Binder mutations against an ASCH domain-containing protein

The target is an ASCH domain-containing protein. Its site is mostly a stretch of loop, mixing nonpolar side chains with acidic ones, together with an arginine from a helix.

Target sequence: MRAITVRQPWAWQIINQRKNIENRTRNIAGKYRGPAAIHAALKPDREALARLPMHAPEWVTAPRVFDYGVILGVVDLVDVHQSAPFCCASDWGELLWGGYHLVLANPRPIPIGQQPHVRGALGLWTLPDDVAAHVEELTRG

Starting design, a 71-residue minibinder: QSMREKAIRFLRKVRRSLDEGKPLDMLIFHSEEAHREAPGVKNMQDLIDALKAGDVAEAKRLADLIIAQLQ

This is the structural model for those sequences.
């Protein structure tokens, strides 16, 4: 299973708040489409944390403390396109200079207390086989 | 999704980008593209002119004004 490392709070919002765009300066996915585990980075986006109550869509049910260095859940990577004014019907896609929107669907959360710890990597990376099997078991249904 | 809904979504992104201090050249580029694709949205040229002038406060005001006119 492939994985993407995302900073908090964005990783939590992908799984729990229907954030359906991951914003990147490069097309890290290439032609890959399919399941992607959402890995919470060790370091947060501190500016985004500071703005969370004011800029979250509708309302925010964020936890008091985010988890880091764990797989939060799985999404489907369904499309990739460049940022443009009318490129997608998503409020989560940022205006980027030559950047990309990774379009995400079907979030499948892993329950709190069962989220595996794993070391992240850059770009679109591959889970260790044992972690991938465990993540598949936890998100099967 | 209507062009009106697309324009509102775009302008909310412009407003947020201004609040976050993102590059004005980027916002000019995207706003000119949006204006070409949606020429019926009033005051888009005024927004572009404010961005080109570096007048962030006026650009924010115009983005909010255009959103309000479209709603």
């Amino acid at each position: 299973m492939r994985a993407i490392t995302v900073r908090q709070p964005w990783a939590w919002q992908i799984i729990n708040q229907r954030k359906n765009i991951e914003n990147r300066t490069r097309n890290i996915a290439g032609k890959y489409r399919g399941p992607a585990a959402i890995h919470a980075a060790l370091k947060p986006d501190r500016e985004a944390l500071a703005r969370l109550p004011m800029h979250a869509p509708e309302w925010v049910t964020a936890p008091r403390v985010f988890d880091y260095g764990v797989i939060l859940g799985v999404v489907d990577l369904v499309d990739v396109h460049q940022s443009a004014p009318f490129c997608c019907a998503s409020d989560w896609g940022e205006l980027l200079w030559g950047g990309y929107h990774l379009v995400l669907a079907n979030p499948r959360p892993i329950p709190i207390g069962q989220q595996p710890h794993v070391r992240g990597a850059l770009g679109l990376w591959t889970l260790p086989d044992d972690v991938a099997a465990h993540v598949e078991e936890l998100t099967r249904g | 999704q209507s062009m009106r809904e697309k324009a509102i979504r775009f302008l909310r992104k412009v407003r947020r980008s201004l609040d976050e201090g993102k590059p004005l050249d980027m916002l000019i580029f995207h706003s000119e593209e949006a204006h070409r694709e949606a020429p019926g949205v009033k005051n888009m040229q005024d927004l572009i002119d404010a961005l080109k002038a570096g007048d962030v406060a006026e650009a924010k005001r115009l983005a909010d004004l255009i959103i309000a006119q479209l709603q």

The binder lays its first two helices against the target loop running from S83 to W97, and also reaches target R51. All structures and binding effects here come from evaluating computer models, and none is measured. Every mutation is in the binder, and each mutant is compared with the parent, meaning the best design up to that point.

1. What does K13→M do in the binder's first helix? It is predicted to weaken binding sharply. The lysine hydrogen-bonds to the backbone of target S90 and G93 while lying against D91, G93 and L95. Methionine touches target E94 and L95 but makes neither bond. It has a similar reach without the charged amino tip, which suggests that the tip is what this bend in the loop needs.

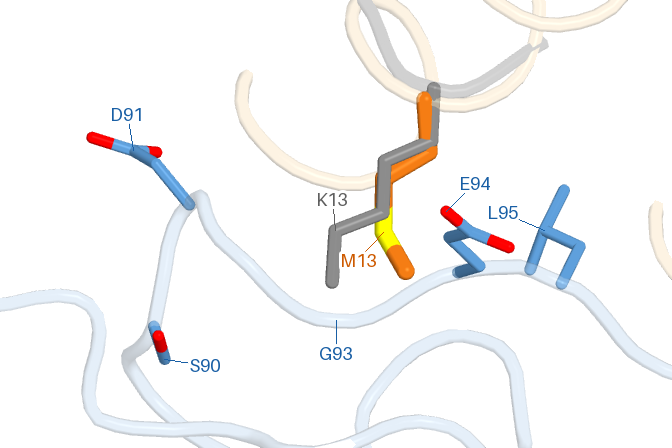
K13→M beside target S90, D91, G93, E94 and L95, with the old side chain in gray, the new one in orange and the target's residues in blue. Dashes in these pictures mark polar contacts in a single prediction; some don't hold up in repeat predictions, and the text doesn't count them.

2. How does Q1→Y + M26→E fare? The mutant is expected to be a much weaker binder. Tyrosine at the binder's tip meets target A89, as glutamine does. In the second helix, glutamate keeps methionine's contacts with target L96 and W97 and bonds to the W97 backbone, but loses L95. Binder H30 also shifts, trading its bond to the target L96 backbone for one to S83. A charge among nonpolar residues may be costly, though the two mutations cannot be separated.

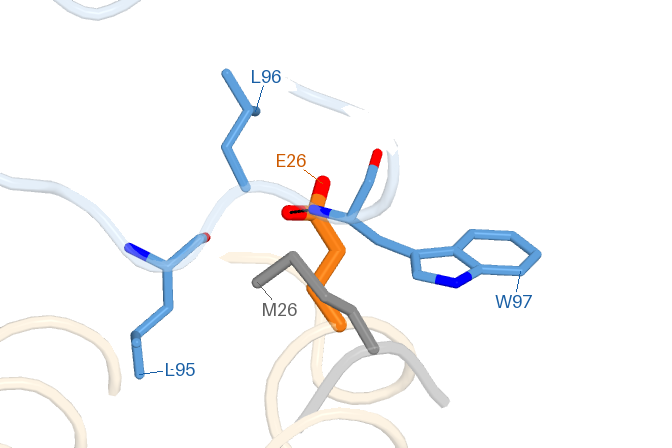
M26→E with target L95, L96 and W97.

3. What comes of F10→I + M26→V? The calculation strongly disfavors the pair, and no reliable bound arrangement emerges. In the parent, binder F10 in the first helix touches target P85, F86 and L95, while binder M26 covers L95 through W97. Both replacements are smaller and branch close to the backbone, so they may fit poorly, but there are no trustworthy new contacts to check.

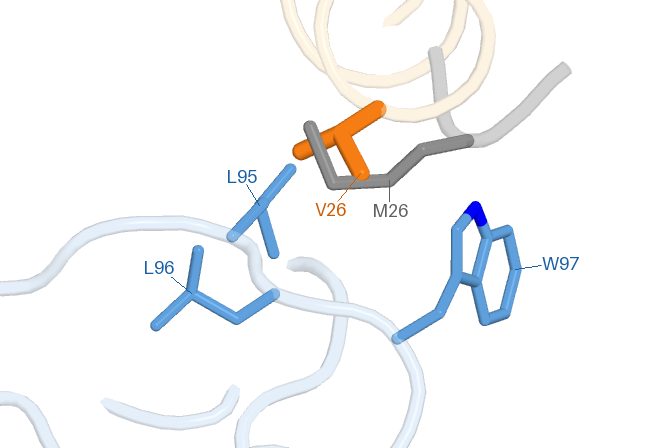
M26→V near target L95, L96 and W97.

4. What happens with R9→I + F10→M, two neighbors in the first helix? Predicted binding is greatly diminished. Isoleucine keeps arginine's contact with target A89 but gives up S90 and the salt bridge to D91. Methionine still meets target P85 and F86 but, unlike the phenyl ring, misses L95. The loss of a charge pair, the thinner nonpolar coverage, or both could be responsible.

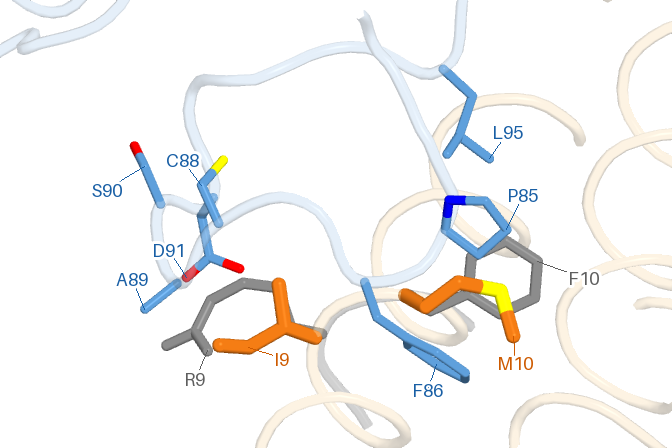
R9→I + F10→M with target P85, F86, A89, S90, D91 and L95.

5. How does the binder respond to Q1→H + F10→E? This mutant is expected to be a far weaker binder, and the model cannot place it with confidence. The original Q1 touches only target A89, whereas binder F10 lies among target P85, F86 and L95. A carboxylate would be poorly solvated there, making position 10 the likelier cause, although it is not changed alone.

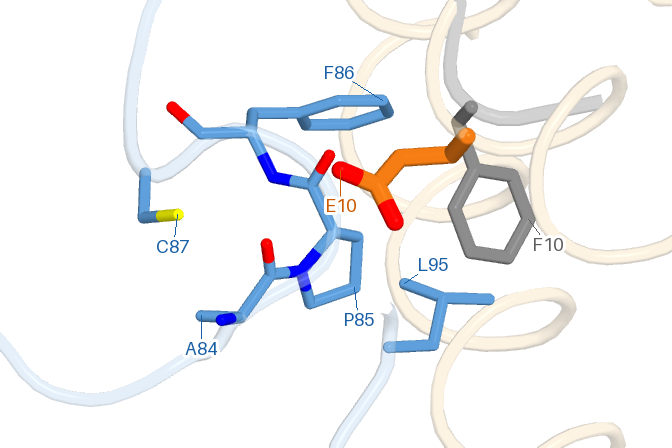
F10→E, with the mutant laid onto the earlier design's pose, near target A84, P85, F86, C87 and L95.

6. What is the effect of A7→V + M26→A? The pair is predicted to boost binding, and this mutant becomes the parent. In the first helix, alanine only grazes target F86, while the larger valine rests against it. At position 26, alanine keeps only target W97, but binder L27 now reaches L95 and binder H30 adds contacts with P85 and L96. Binder R9 lets go of target S90, and binder A38 of F86. Valine may fill a gap while alanine lets the second helix settle, but neither can take the credit alone.

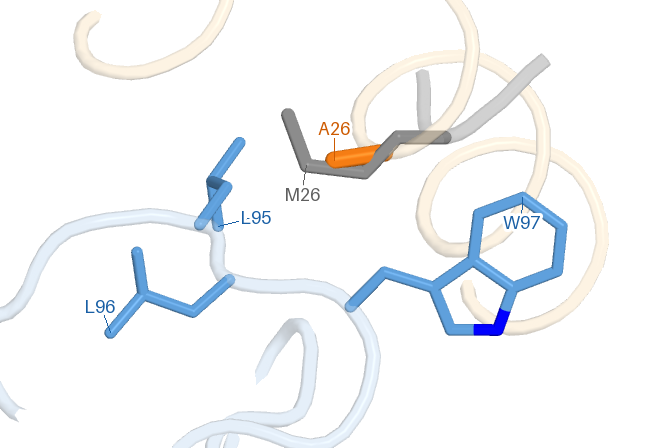
M26→A with target L95, L96 and W97.

7. Does F29→Y in the second helix make a difference? Predicted binding is essentially unchanged, so the parent stays. Both rings lie against target W97, and the added hydroxyl finds no hydrogen-bond partner on the target. The two aromatics appear interchangeable here.

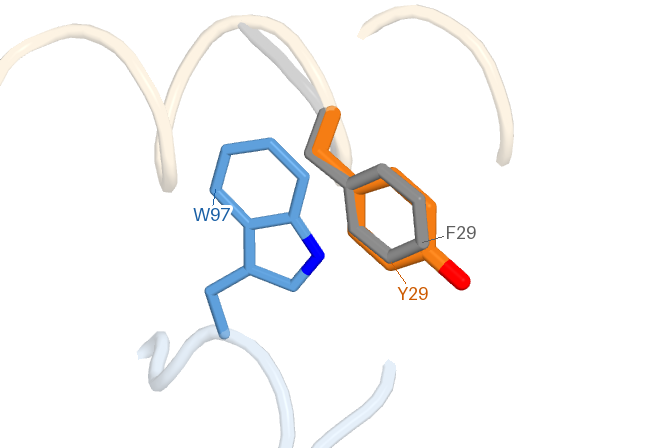
F29→Y beside target W97.

8. What about F29→A + E37→P? This combination is predicted to weaken binding. Alanine still touches target W97, which gains binder H30 and E33 as neighbors and loses D25. Proline, late in the second helix, scarcely reaches target F86, where glutamate makes contact. It also lacks the backbone NH that a helix uses this far along, so it may be the culprit, though a cost from alanine cannot be excluded.

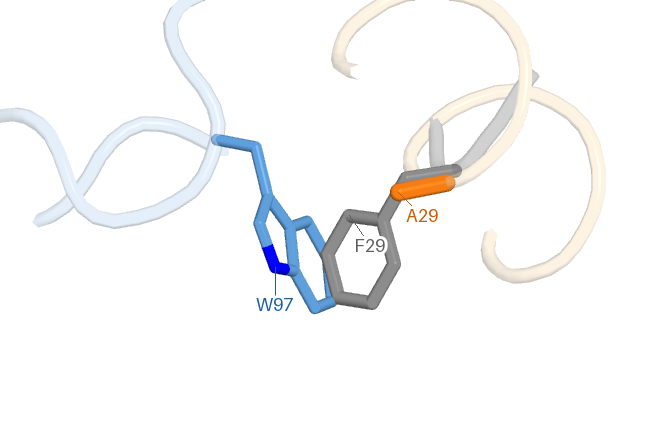
F29→A beside target W97.

9. What follows from V7→D? The mutant is expected to be a weaker binder. Aspartate hardly meets target F86, against which valine sits, and binder M3 loses its contact with that ring too. The aromatic side chain seems to prefer a nonpolar neighbor to a short, charged one that needs water.

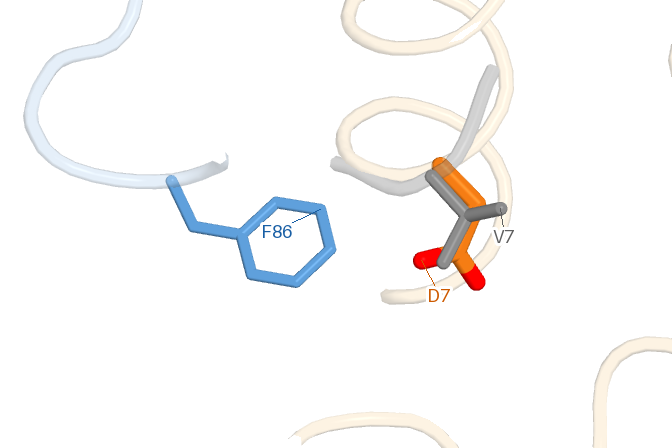
V7→D beside target F86.

10. Where does H30→L leave the design? The calculation rates it about level with the parent, and it is not kept. From the second helix, histidine touches target S83, P85, L95 and L96 and bonds to the L96 backbone. Leucine has no such bond and meets target A84, P85, L95 and W97. Binder V14 and A38 gain contacts with target L95 and F86 respectively, while binder K22 loses its salt bridge to E94 and binder D25 leaves W97. Nonpolar gains plausibly offset the polar losses.

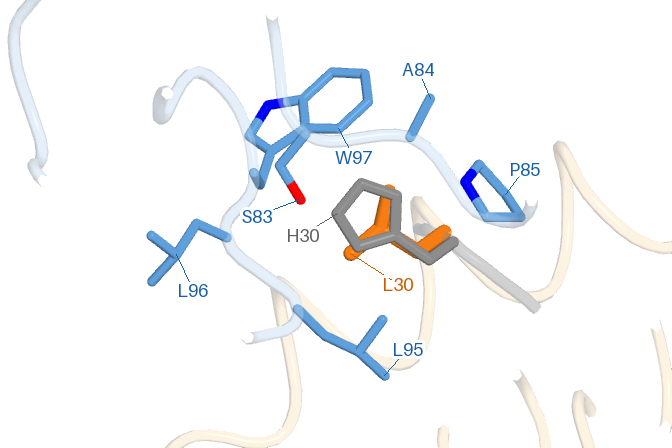
H30→L with target S83, A84, P85, L95, L96 and W97.

11. How does R16→L in the first helix turn out? It is predicted to have little effect on binding, and the parent is retained. Arginine hydrogen-bonds to the backbone of target D91, whereas leucine makes no lasting contact with the target. That bond apparently adds little, perhaps because water can replace it.

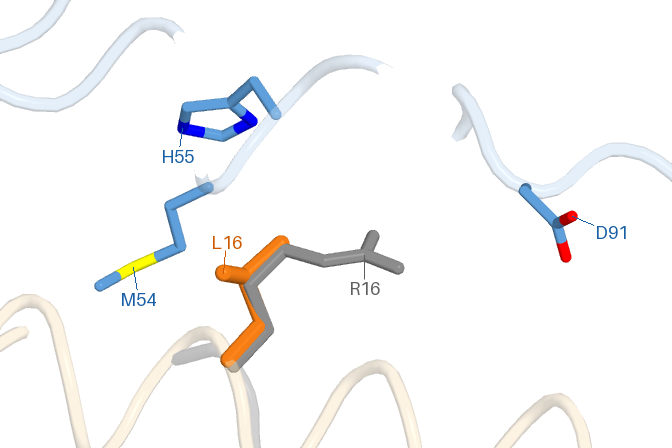
R16→L near target M54, H55 and D91.

12. What does E20→Y + A34→F bring? It is predicted to diminish binding severely. At the end of the first helix, tyrosine touches target W10 and R51 but forfeits glutamate's salt bridge to R51, which gains a bond to the backbone of binder D19. In the second helix, phenylalanine meets target P85 and F86 as alanine does, yet binder M3, V7 and F10 all lose F86. The large ring may crowd them away, and the missing salt bridge may add to the cost.

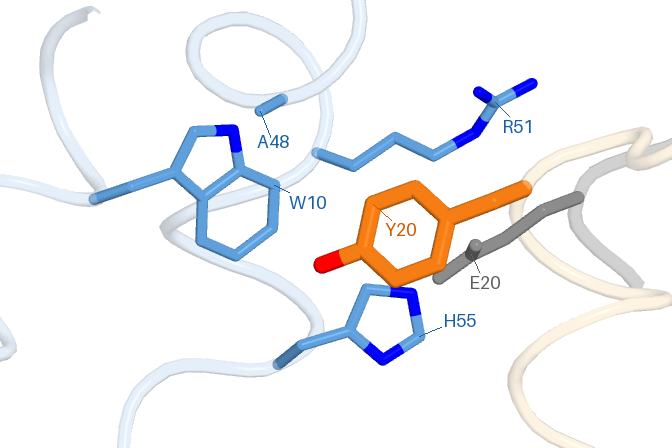
E20→Y with target W10, A48, R51 and H55.

13. And A34→V on its own? It is heavily disfavored by the calculation. Valine retains alanine's contacts with target P85 and F86, but binder F10 comes off F86 and binder H30 no longer rests against L96. As with phenylalanine, extra bulk here coincides with lost contacts nearby. The likely reading is that the helix passes so close to the loop that even two more carbons disturb the fit.

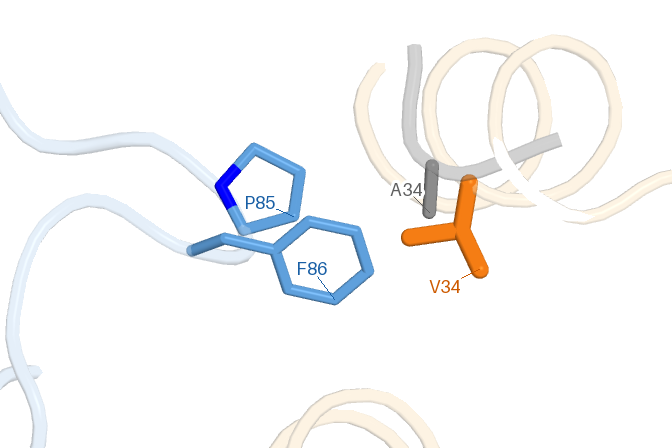
A34→V with target P85 and F86.

14. How does D25→W + F29→W compare with the parent? It is expected to be a weaker binder. Position 25, in the loop before the second helix, and position 29 both touch target W97 before and after the change. The contacts do not explain the decline, but two larger rings evidently win no additional partners.

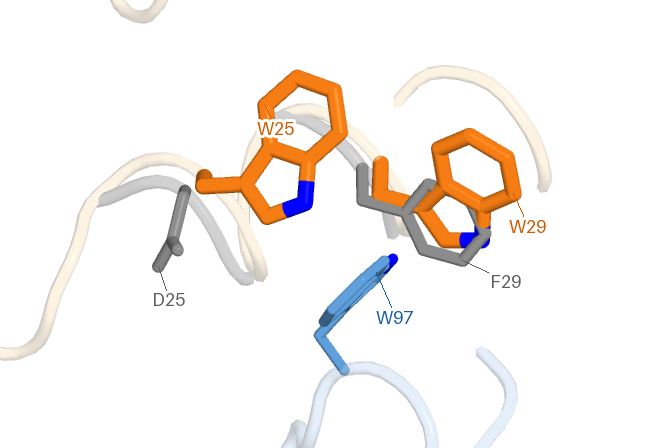
D25→W + F29→W beside target W97.

15. What results from R9→Y + K13→R? The pair is predicted to weaken binding by a wide margin. Tyrosine lies along target A89, S90 and D91 without the salt bridge to D91. Arginine at position 13 bonds to the backbone of target P85 and G93, where lysine bonds to S90 and G93. Binder R12 and R16 pick up contacts, but binder E20 ends up near the like charge of target E94, and binder H30 loses a contact with L96. Either mutation could drive this rearrangement.

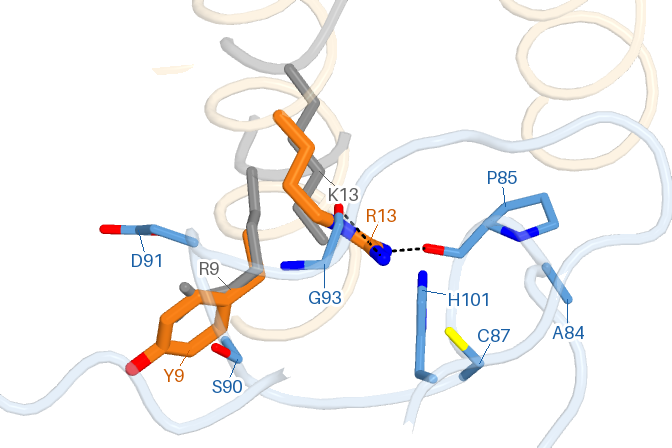
R9→Y + K13→R with target P85, S90, D91 and G93.

16. Does M3→L matter, near the start of the first helix? The calculation shows no clear preference, so methionine stays. Both side chains rest on target F86. Being nonpolar and similar in size, they probably serve the same purpose.

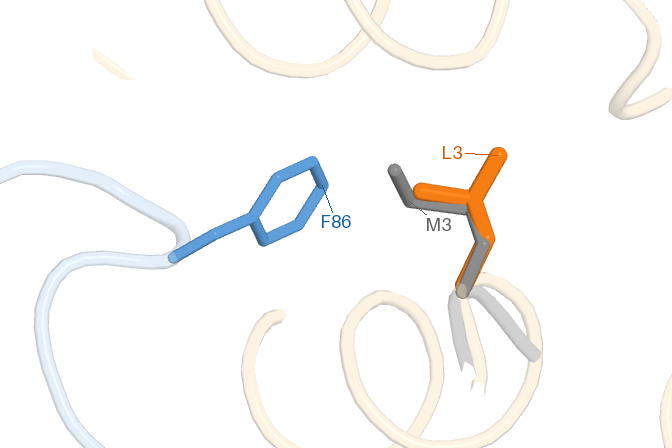
M3→L beside target F86.

17. What does R9→H change? The mutant is expected to bind about as well as the parent and is not carried forward. Histidine keeps the contact with target A89 and replaces the salt bridge with hydrogen bonds to D91 and the A89 backbone. Binder A26 gains target L96, while binder K13 rests less closely on G93. Polar bonding therefore seems able to stand in for the charge pair.

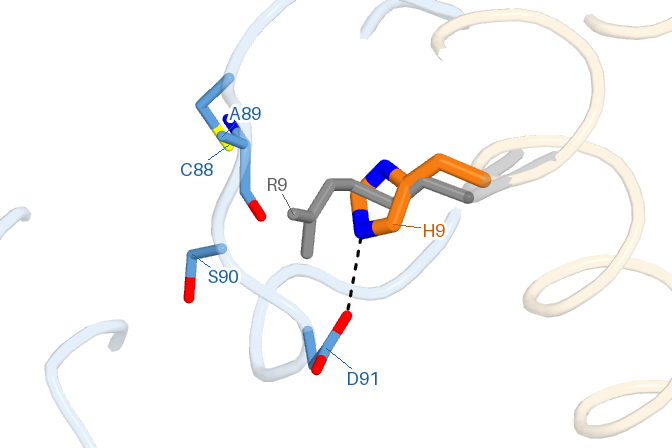
R9→H with target C88, A89, S90 and D91.

18. How does K13→R fare alone? Predicted binding falls steeply. Arginine again bonds to the backbone of target P85 in place of S90, keeping the G93 bond but no longer lying against D91 and G93. Binder E20 and H30 also loosen from target R51 and L96 respectively. This mutation could by itself account for the decline seen with R9→Y + K13→R. Since methionine also does badly, the loop appears to need lysine's compact amino tip, with neither length nor positive charge being enough.

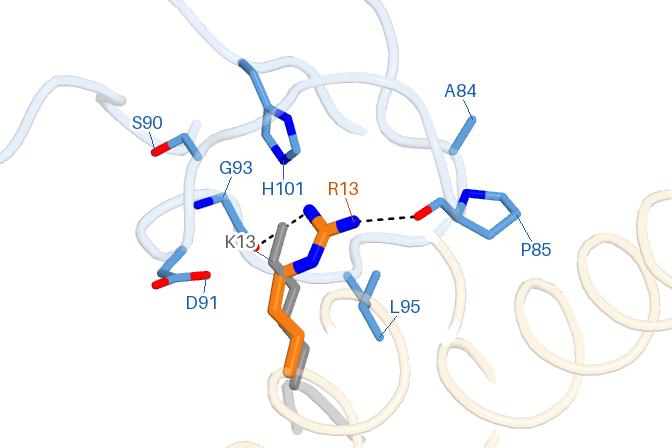
K13→R with target P85, S90, D91, G93 and L95.

19. What happens with F29→P? It is predicted to strengthen binding, and the mutant becomes the parent. Proline touches target W97 as phenylalanine does, and binder H30 now reaches W97 too. Binder D25 leaves that ring, H30 loses its bond to the target L96 backbone, and binder K13 rests less closely on G93. These trades do not clearly explain the gain. Proline rings often stack well on tryptophan, however, and position 29 is near the start of its helix, where proline is more easily accommodated than at position 37.

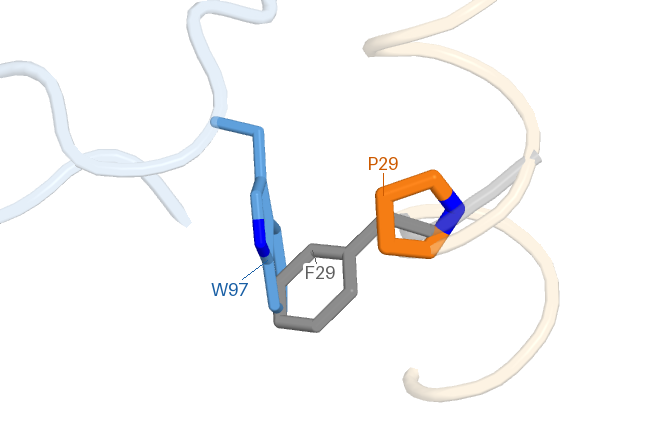
F29→P beside target W97.

The best design overall carries A7→V + M26→A + F29→P. It is expected to be a stronger binder than the starting design, and its interface is modelled with confidence.

Final sequence: QSMREKVIRFLRKVRRSLDEGKPLDALIPHSEEAHREAPGVKNMQDLIDALKAGDVAEAKRLADLIIAQLQ

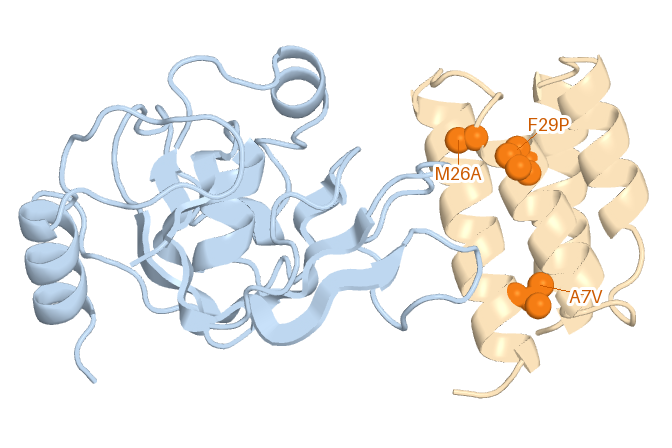
The whole final complex, with the target in pale blue, the binder in pale orange and the side chains that differ from the start as orange spheres.

The predictions favor a binder that fits closely around target P85, F86 and L95 and anchors to the loop backbone between them. Lysine at binder position 13 supplies the anchor, bonding to target S90 and G93, and both methionine and arginine are strongly disfavored there. The nonpolar fit calls for alanine at 34, a nonpolar residue such as valine at 7, and probably phenylalanine at 10, although that residue is only ever changed alongside another. Near target W97, the calculation prefers proline at 29 to an aromatic ring, and it favors alanine at 26 in combination with valine at 7.

Other binder positions allow more freedom in the models: methionine or leucine at 3, arginine or histidine at 9, arginine or leucine at 16, and histidine or leucine at 30. The predictions argue against added bulk at 34 and an acidic side chain at 7. With less certainty, because the evidence comes from paired mutations, they also discourage acids at 10 and 26, proline at 37, tryptophans at 25 and 29, and giving up the salt bridge between binder E20 and target R51.